The binding site on the integrase core domain protein from Crateriforma conspicua posed a problem of mixed chemistry. Aromatic and aliphatic side chains lay among acidic and basic ones, so a binder had to cover nonpolar surface while accommodating the charges beside it. The starting design was a 64-residue minibinder with two helices joined by a loop. All structures and effects described here were predicted by computation, not measured.

Target sequence: MNFKRIHRLWKQQGLKVPVKKAKKRRLGNSEGGVIRRSAEYPNHVWSVDFIFDRTEDGRSLKILSLIDEFTRECIALEVGRKFTGDDLVALLSDLFVSRGIPSFIRSDNGPEFISKAVRSFLDFIEVGTSYIEPGSPWQNGYVESFHSRLRDECLSCELFSSLSEAQSIIESWRQTYNHRRPHSGIGGMAPAEFASQWATSASFAALPSRKQPTVESFNQPVLS

Starting design: MDELIKEFAEEMEELIELAREIMREVGGSSKAREAVEKFMMQVIRSRVKRFERELEEEKRKSSQ

Predicted starting complex, target first:
């Protein structure tokens, strides 16, 4: 969609554009305390990270993992030779349309999260939605345990002959993980089963924006 | 009422500027760009609907 459509929507509401200002909303970081929060509902916290591997010919594979910290569902395992901040914005756009917008995205501070596109995209969501993220530090999420499983059960057991083969095998593993791997932390259910039961039993289907006291946030700025 | 309208106008201006920035930075296939545009329009429409609800709520308070 182009900006003419956006501008036309603005005109349809009959509003005049007075000034441009960064009237503030919330800011990210609060420091000091050691109290950490856990994810409390589906689409509360998504963790994103990157995993590196190679095909048999020695060429690189870069795998984006995207995990719902509450349900433990692997929302995405996107495999490519590269994966940039622009690719992340596109992927998140598709997922937000199909699954909704999480209240918080947690990540290591990789180059993909310092790109101007990613920062503008996250700011766009903050301004445009009722989702308000306090600068709360999150407990170490499930993502590292997930990466250990992926490596042990899939990546270390496979010699990928091509990008296409890697994409196919990793996607098959993701489906098995989501539907057939029980987790004691979610009542012994597979992640997709837990997510489904939550949606069916919840009388509070609308996910509210949450305003909680903020505590220190530790995004690890470790490269590699 | 005037504060509500002013805040909405400022937020919409910011959304338009951010959308322009995002589209300047995003490369990739036309499918990827279309996904980004579709999402951004959905957010903008949602924000407009929220503003309409806020206006109706403000009118109800004024009539009490």
């Amino acid at each position: 969609m182009n900006f003419k459509r956006i501008h036309r929507l603005w005109k349809q509401q009959g509003l005049k554009v007075p000034v441009k200002k960064a009237k503030k909303r919330r800011l990210g970081n609060s420091e000091g305390g050691v109290i950490r929060r856990s994810a409390e509902y589906p689409n509360h916290v998504w963790s994103v990270d990157f995993i590196f591997d190679r095909t048999e010919d020695g060429r690189s594979l870069k795998i984006l993992s995207l995990i719902d910290e509450f349900t433990r569902e692997c929302i995405a395992l996107e495999v490519g030779r590269k994966f940039t901040g622009d690719d992340l914005v596109a992927l998140l756009s598709d997922l937000f349309v199909s699954r909704g917008i999480p209240s918080f995205i947690r990540s290591d501070n990789g180059p993909e999260f310092i790109s101007k596109a990613v920062r503008s995209f996250l700011d766009f969501i903050e301004v445009g939605t009722s989702y308000i993220e306090p600068g709360s530090p999150w407990q170490n999420g499930y993502v590292e345990s997930f990466h250990s499983r992926l490596r042990d059960e899939c990546l270390s057991c496979e010699l990928f002959s091509s990008l296409s083969e890697a994409q196919s095998i990793i996607e098959s593993w993701r489906q098995t993980y989501n539907h057939r791997r029980p987790h004691s932390g979610i009542g012994g259910m597979a992640p997709a089963e837990f997510a489904s039961q939550w949606a069916t039993s919840a009388s509070f289907a609308a996910l509210p924006s949450r305003k909680q006291p903020t505590v220190e946030s530790f995004n690890q700025p470790v490269l590699s | 009422m005037d504060e509500l309208i002013k805040e909405f106008a400022e937020e919409m201006e910011e959304l338009i500027e951010l959308a322009r920035e995002i589209m300047r930075e995003v490369g990739g296939s036309s499918k990827a760009r279309e996904a980004v545009e579709k999402f951004m329009m959905q957010v903008i429409r949602s924000r407009v609907k929220r503003f309409e609800r806020e206006l109706e709520e403000e009118k109800r308070k004024s009539s009490q």

Binder helix 1 ran past target W10, F3 and F124 toward K116, the loop reached target D86, and helix 2 set binder F39 among target F96, V97, I101, F121 and I125. Each candidate was made from, and compared with, the best design so far, called the parent.

Candidate 1 carried F8->H/A35->V. In helix 1, F8 had rested on target L15, while A35 in helix 2 had only grazed target A90, S93 and D94. The pair was disfavored by the calculation. H8 still met target L15, and V35 lay against target S93 and D94. A more polar ring beside leucine, or a branched side chain with low helix propensity, may have been the cost.

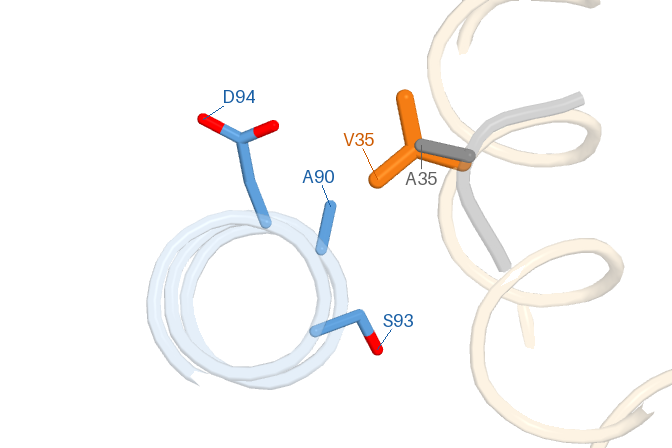
A35->V beside target A90, S93 and D94, with the old side chain gray, the new one orange and target residues blue. Dashes in these pictures mark polar contacts in a single prediction; a bond that most other predictions lack is treated as absent in the text.

Candidate 2 combined L15->F/F51->R. Binder L15 had packed against target F124, V127 and G128, and F51 had brushed target L15. The modelled interface deteriorated sharply, leaving no reliable pose. Phenylalanine may have crowded the helix 1 contact, or arginine may have suited a nonpolar neighbor poorly.

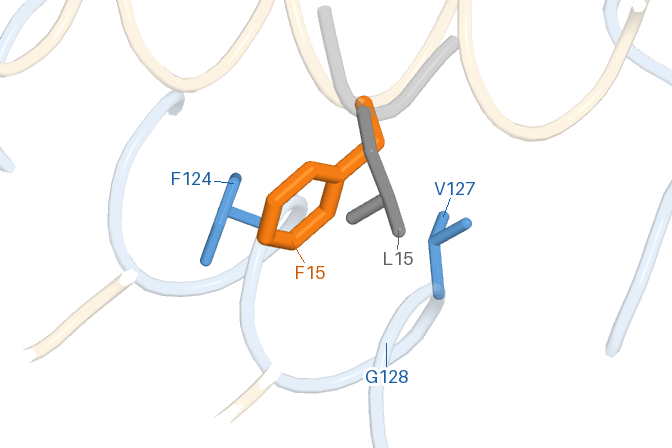
Overlay of L15->F with target F124, V127 and G128.

In candidate 3, R20->I/A35->E replaced an arginine that skimmed target F3 and the alanine near target D94. It was predicted to bind far more weakly, and its placement was uncertain. Repulsion between glutamate and target D94 was plausible, although the isoleucine could also have contributed.

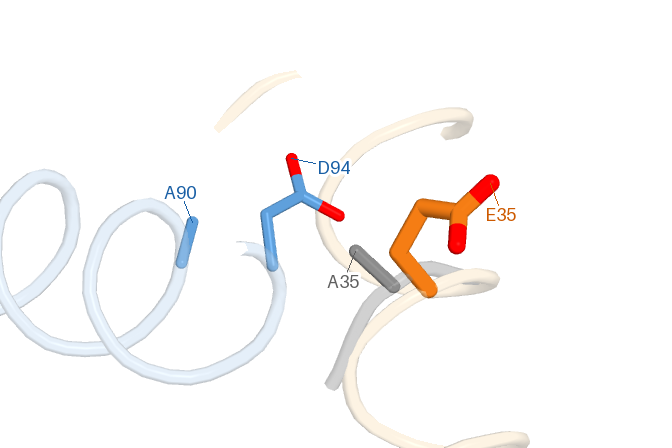
Overlay of A35->E with target A90 and D94.

Candidate 4, A35->L/R47->H, changed the same alanine and a helix 2 arginine in marginal contact with target G128. The calculation strongly disfavored it and gave no dependable binding geometry. Leucine offered no polar partner to target D94, and histidine gave up reach and most of the charge, but the sparse original contacts explained little.

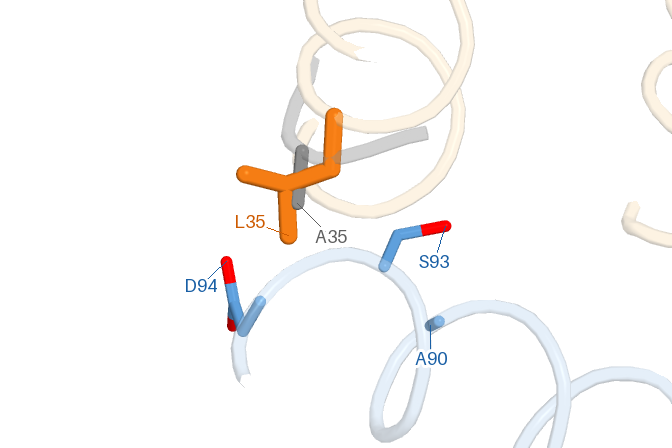
Overlay of A35->L with target A90, S93 and D94.

Candidate 5 introduced A9->L/E37->A. A9 had sat against target W10 and P18, whereas E37 had scarcely reached target M1. Predicted binding was much weaker, with no trustworthy pose. A space filled by a methyl group may have been too small for leucine, though losing the glutamate could also have mattered.

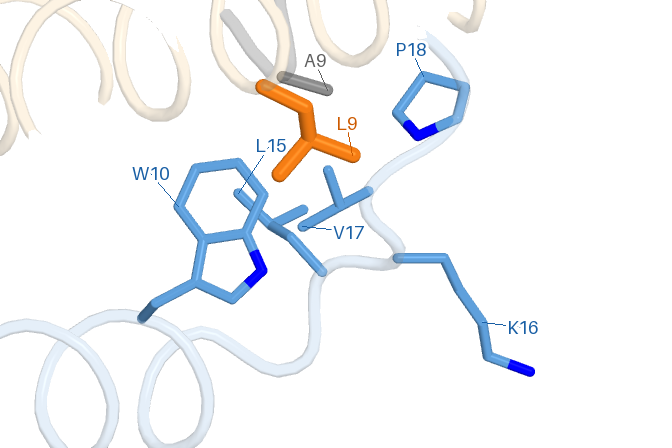
Overlay of A9->L with target W10, L15, K16, V17 and P18.

Candidate 6, L15->V/A35->Y, shortened the leucine on target F124 and put a ring in place of the alanine near target S93 and D94. The modelled interface deteriorated greatly, and the binder could not be placed with confidence. Together with candidate 2, this suggested that binder position 15 was sensitive to shape, but both results involved a second mutation.

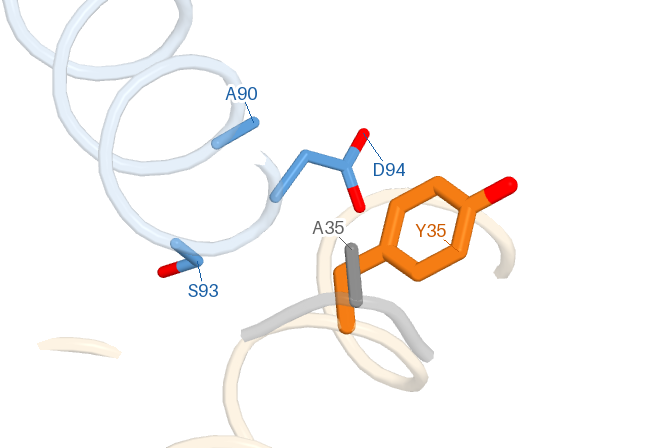
Overlay of A35->Y with target A90, S93 and D94.

The mutations in candidate 7 were M12->D/V43->K. M12 had lain on target W10, and V43 in helix 2 on target F124, G128 and T129. The pair was heavily disfavored by the calculation, and no convincing pose emerged. Both mutations put a charge against an aromatic contact, where shedding water would probably go uncompensated.

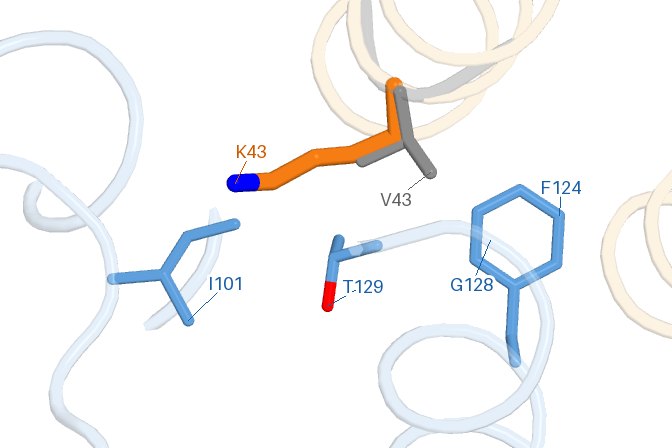
Overlay of V43->K with target I101, F124, G128 and T129.

Candidate 8 made two helix 1 glutamates aromatic through E11->Y/E21->F. E11 had touched target V127, and E21 had contacted target S120 and formed a salt bridge with target K116. It was predicted to bind much more weakly and lacked a well-defined pose. Removal of the ion pair or the bulk of either ring could have been responsible.

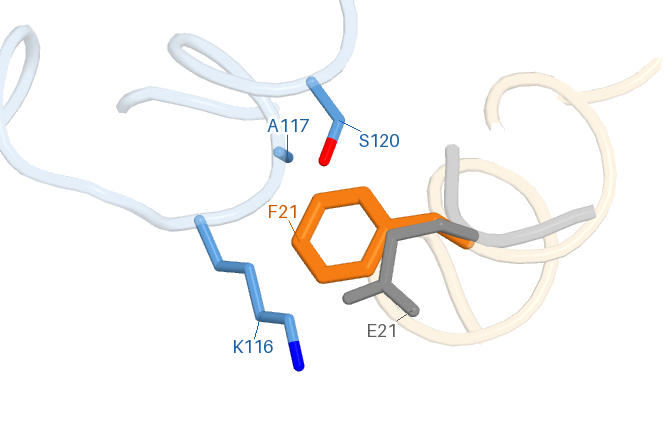
Overlay of E21->F with target K116, A117 and S120.

Candidate 9 carried V26->L/A35->K. V26 in the loop had just reached target D86 and V89, much as A35 had just reached target D94. The candidate was predicted to bind more tightly and became the parent. L26 now packed against target D86 and V89, and K35 formed a salt bridge with target D94. Lysine was the only residue tried at position 35 that complemented this acid, a plausible advantage, but the longer loop side chain may have shared the credit.

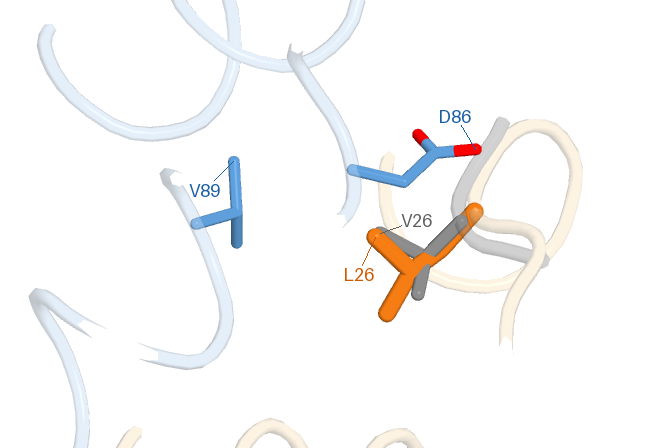
Overlay of V26->L with target D86 and V89.

Candidate 10, L26->F/R47->L, enlarged the new leucine on target D86 and V89 and replaced the arginine near target G128. The modelled interface deteriorated markedly, with no credible pose. The loop site may have had room for leucine but not a ring. Alternatively, the arginine mattered more than its contacts implied, since both candidates lacking it fared poorly in the calculation.

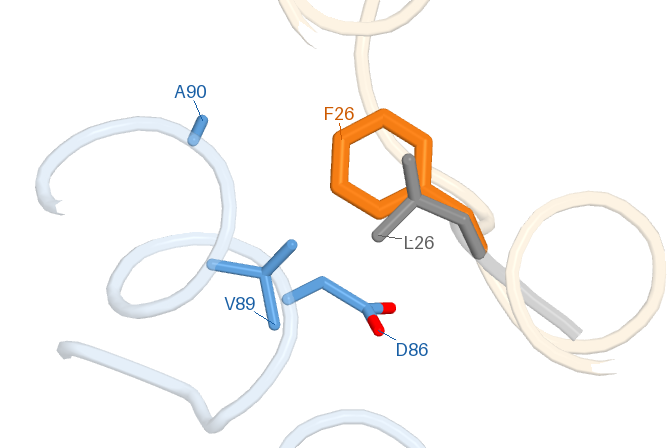
Overlay of L26->F with target D86, V89 and A90.

Candidate 11 trimmed two helix 1 side chains with I22->V/E25->D. I22 had contacted target S120, F121 and F124, and E25 had contacted target K116. Predicted binding was essentially unchanged, so the parent was retained. V22 kept target S120 and F121 but not F124, D25 met target K116 and A117, and binder E21 lost its salt bridge. Small gains and losses may have cancelled.

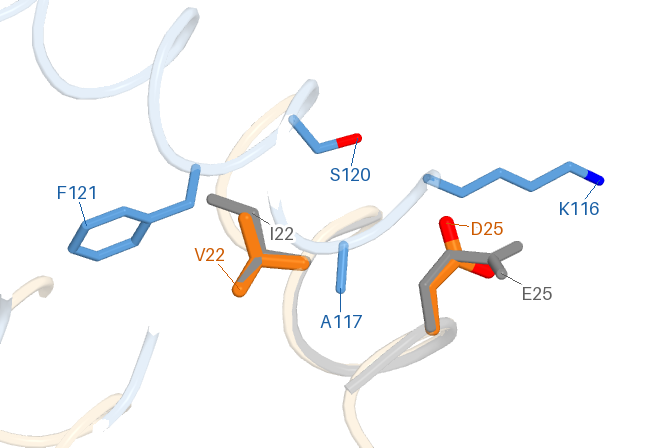
Overlay of I22->V/E25->D with target K116, A117, S120 and F121.

Candidate 12 combined L18->K/V48->I. L18 in helix 1 had rested on target D123 and F124, while V48 in helix 2 had no consistent partner. The calculation rated it about level with the parent. K18 formed a salt bridge with target D123, and I48 grazed target I6. The binder also shifted, and its E14 and L15 lost contact with target V127, as did L15 with target G128, possibly offsetting the new ion pair.

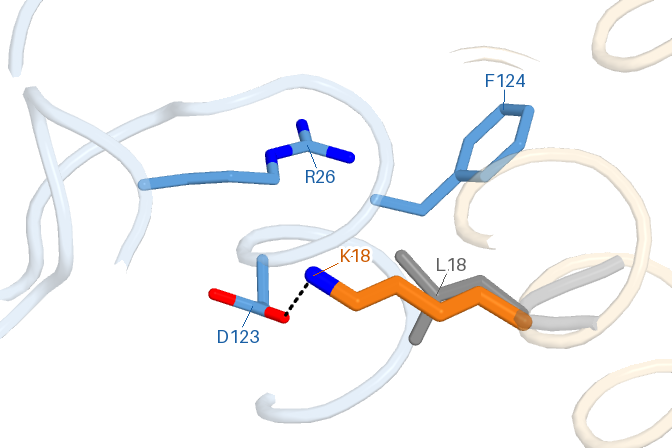
Overlay of L18->K with target R26, D123 and F124.

Candidate 13, L18->K/Q42->R, changed the same leucine along with a helix 2 glutamine at the edge of target V97. The modelled interface was neither clearly better nor worse. K18 again paired with target D123, while R42 remained peripheral. The pose moved and gave up contacts with target V127, G128 and F121, suggesting a similar trade.

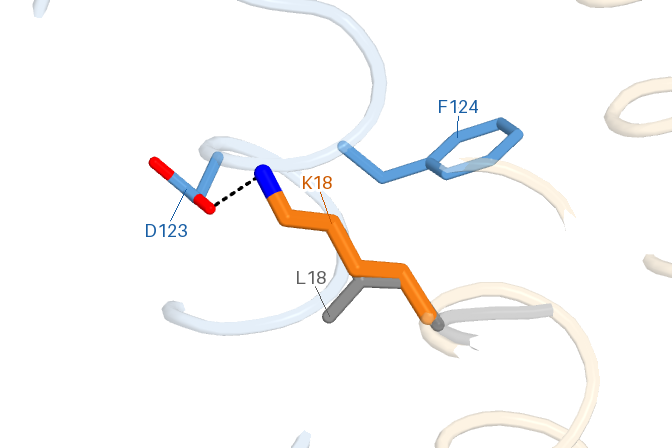
Overlay of L18->K with target D123 and F124.

Candidate 14, L18->K/I22->V, altered two residues one helical turn apart that had both touched target F124. It was favored by the calculation and became the parent. K18 bridged to target D123 while also packing on target F124, and V22 lay on target S120 and F121. The shifted binder lost contacts with target V127 and G128, but its E13, I16 and V36 gained target K20, W10 and F121, respectively. Each mutation had been neutral with other partners, so the smaller valine may have let the helix settle around the lysine.

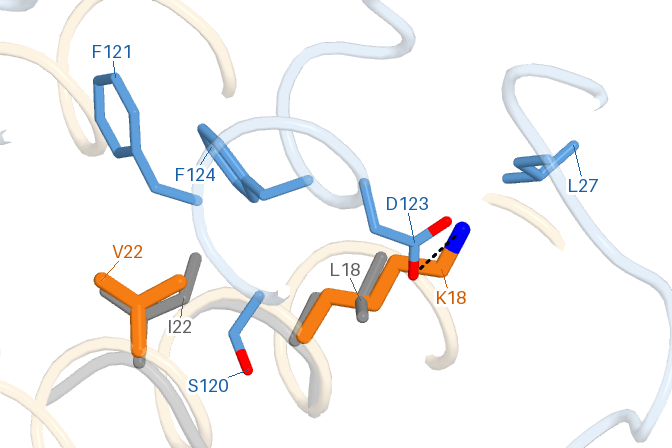
Overlay of L18->K/I22->V with target L27, S120, F121, D123 and F124.

Candidate 15 introduced R20->K/M40->Q. In the new parent, R20 had packed on target F3, and M40 in helix 2 on target F121 and F124. It was predicted to bind more weakly. Binder K20 had no stable contact, Q40 kept only target F124, and binder I44 lost that ring. Despite small gains elsewhere, poorer coverage of the phenylalanines was a likely cause.

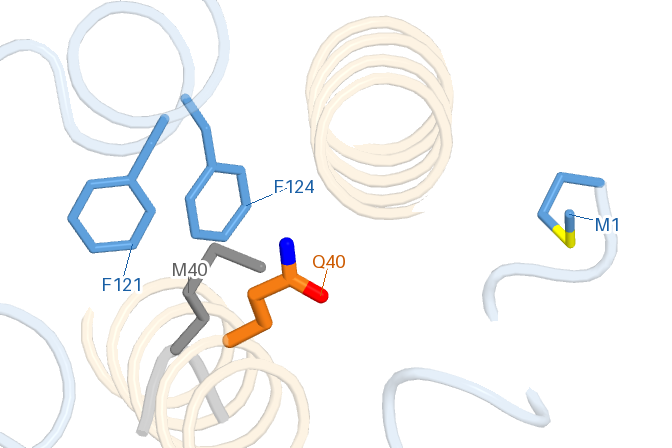
M40->Q beside target M1, F121 and F124.

Candidate 16 carried E14->W/G27->Y. E14 had by then only skirted target R25, and G27 in the loop had made a backbone hydrogen bond to target D86. The calculation strongly disfavored the pair. W14 lay against target D123 and Y27 kept the hydrogen bond, while binder E13 and E52 lost target K20 and Q13, and a few contacts formed elsewhere. These changes did not explain so large an effect, though replacing glycine may have strained the loop.

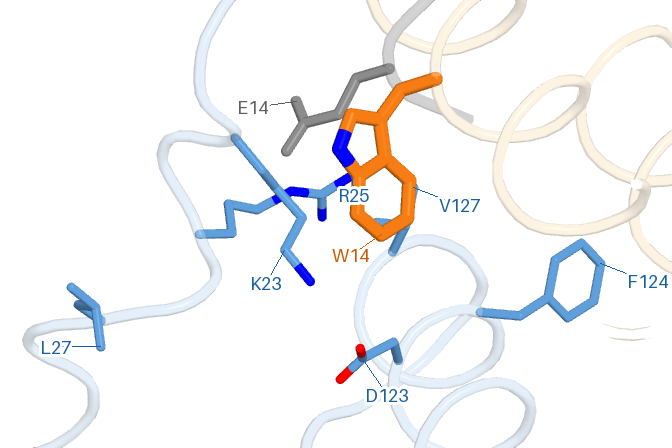
E14->W beside target K23, R25, L27, D123, F124 and V127.

The best design was candidate 14, which carried L18->K/I22->V/V26->L/A35->K relative to the start. It was predicted to bind far more tightly than the starting design, with a confidently modelled interface.

Final design: MDELIKEFAEEMEELIEKAREVMRELGGSSKAREKVEKFMMQVIRSRVKRFERELEEEKRKSSQ

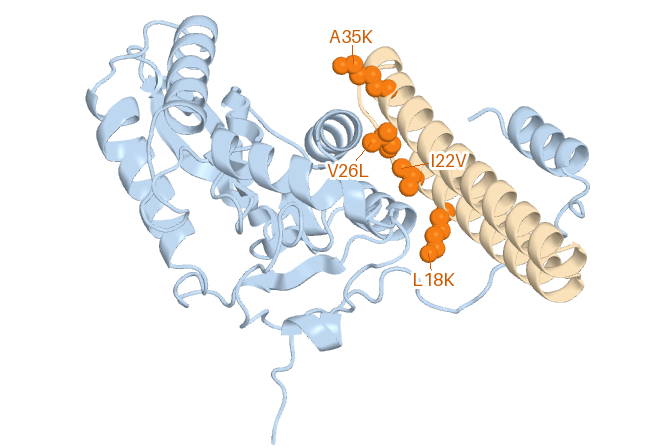
The final complex, with the target pale blue, the binder pale orange and the side chains that differ from the start as orange spheres.

Overall, the predictions favored a nonpolar core bordered by matched charges. Binder F39 covered the hydrophobic patch around target F96 and F121, binder L15, A19, M40, V43 and I44 surrounded target F124, and binder M12 and I16 met target W10. At the margins, the preferred combination was lysine at binder 18 and 35 facing target D123 and D94, valine at 22, and leucine at 26 beside glycine at 27. Binder R20 lay on target F3, and binder E10 and R47 paired with target K21 and E126. Because mutations were always made in pairs, the features to avoid remained inferences: charged or polar replacements at binder 12, 40 and 43, extra bulk at 9 and 15, aromatic rings in the loop, an acid opposite target D94, and loss of the arginine at binder 47.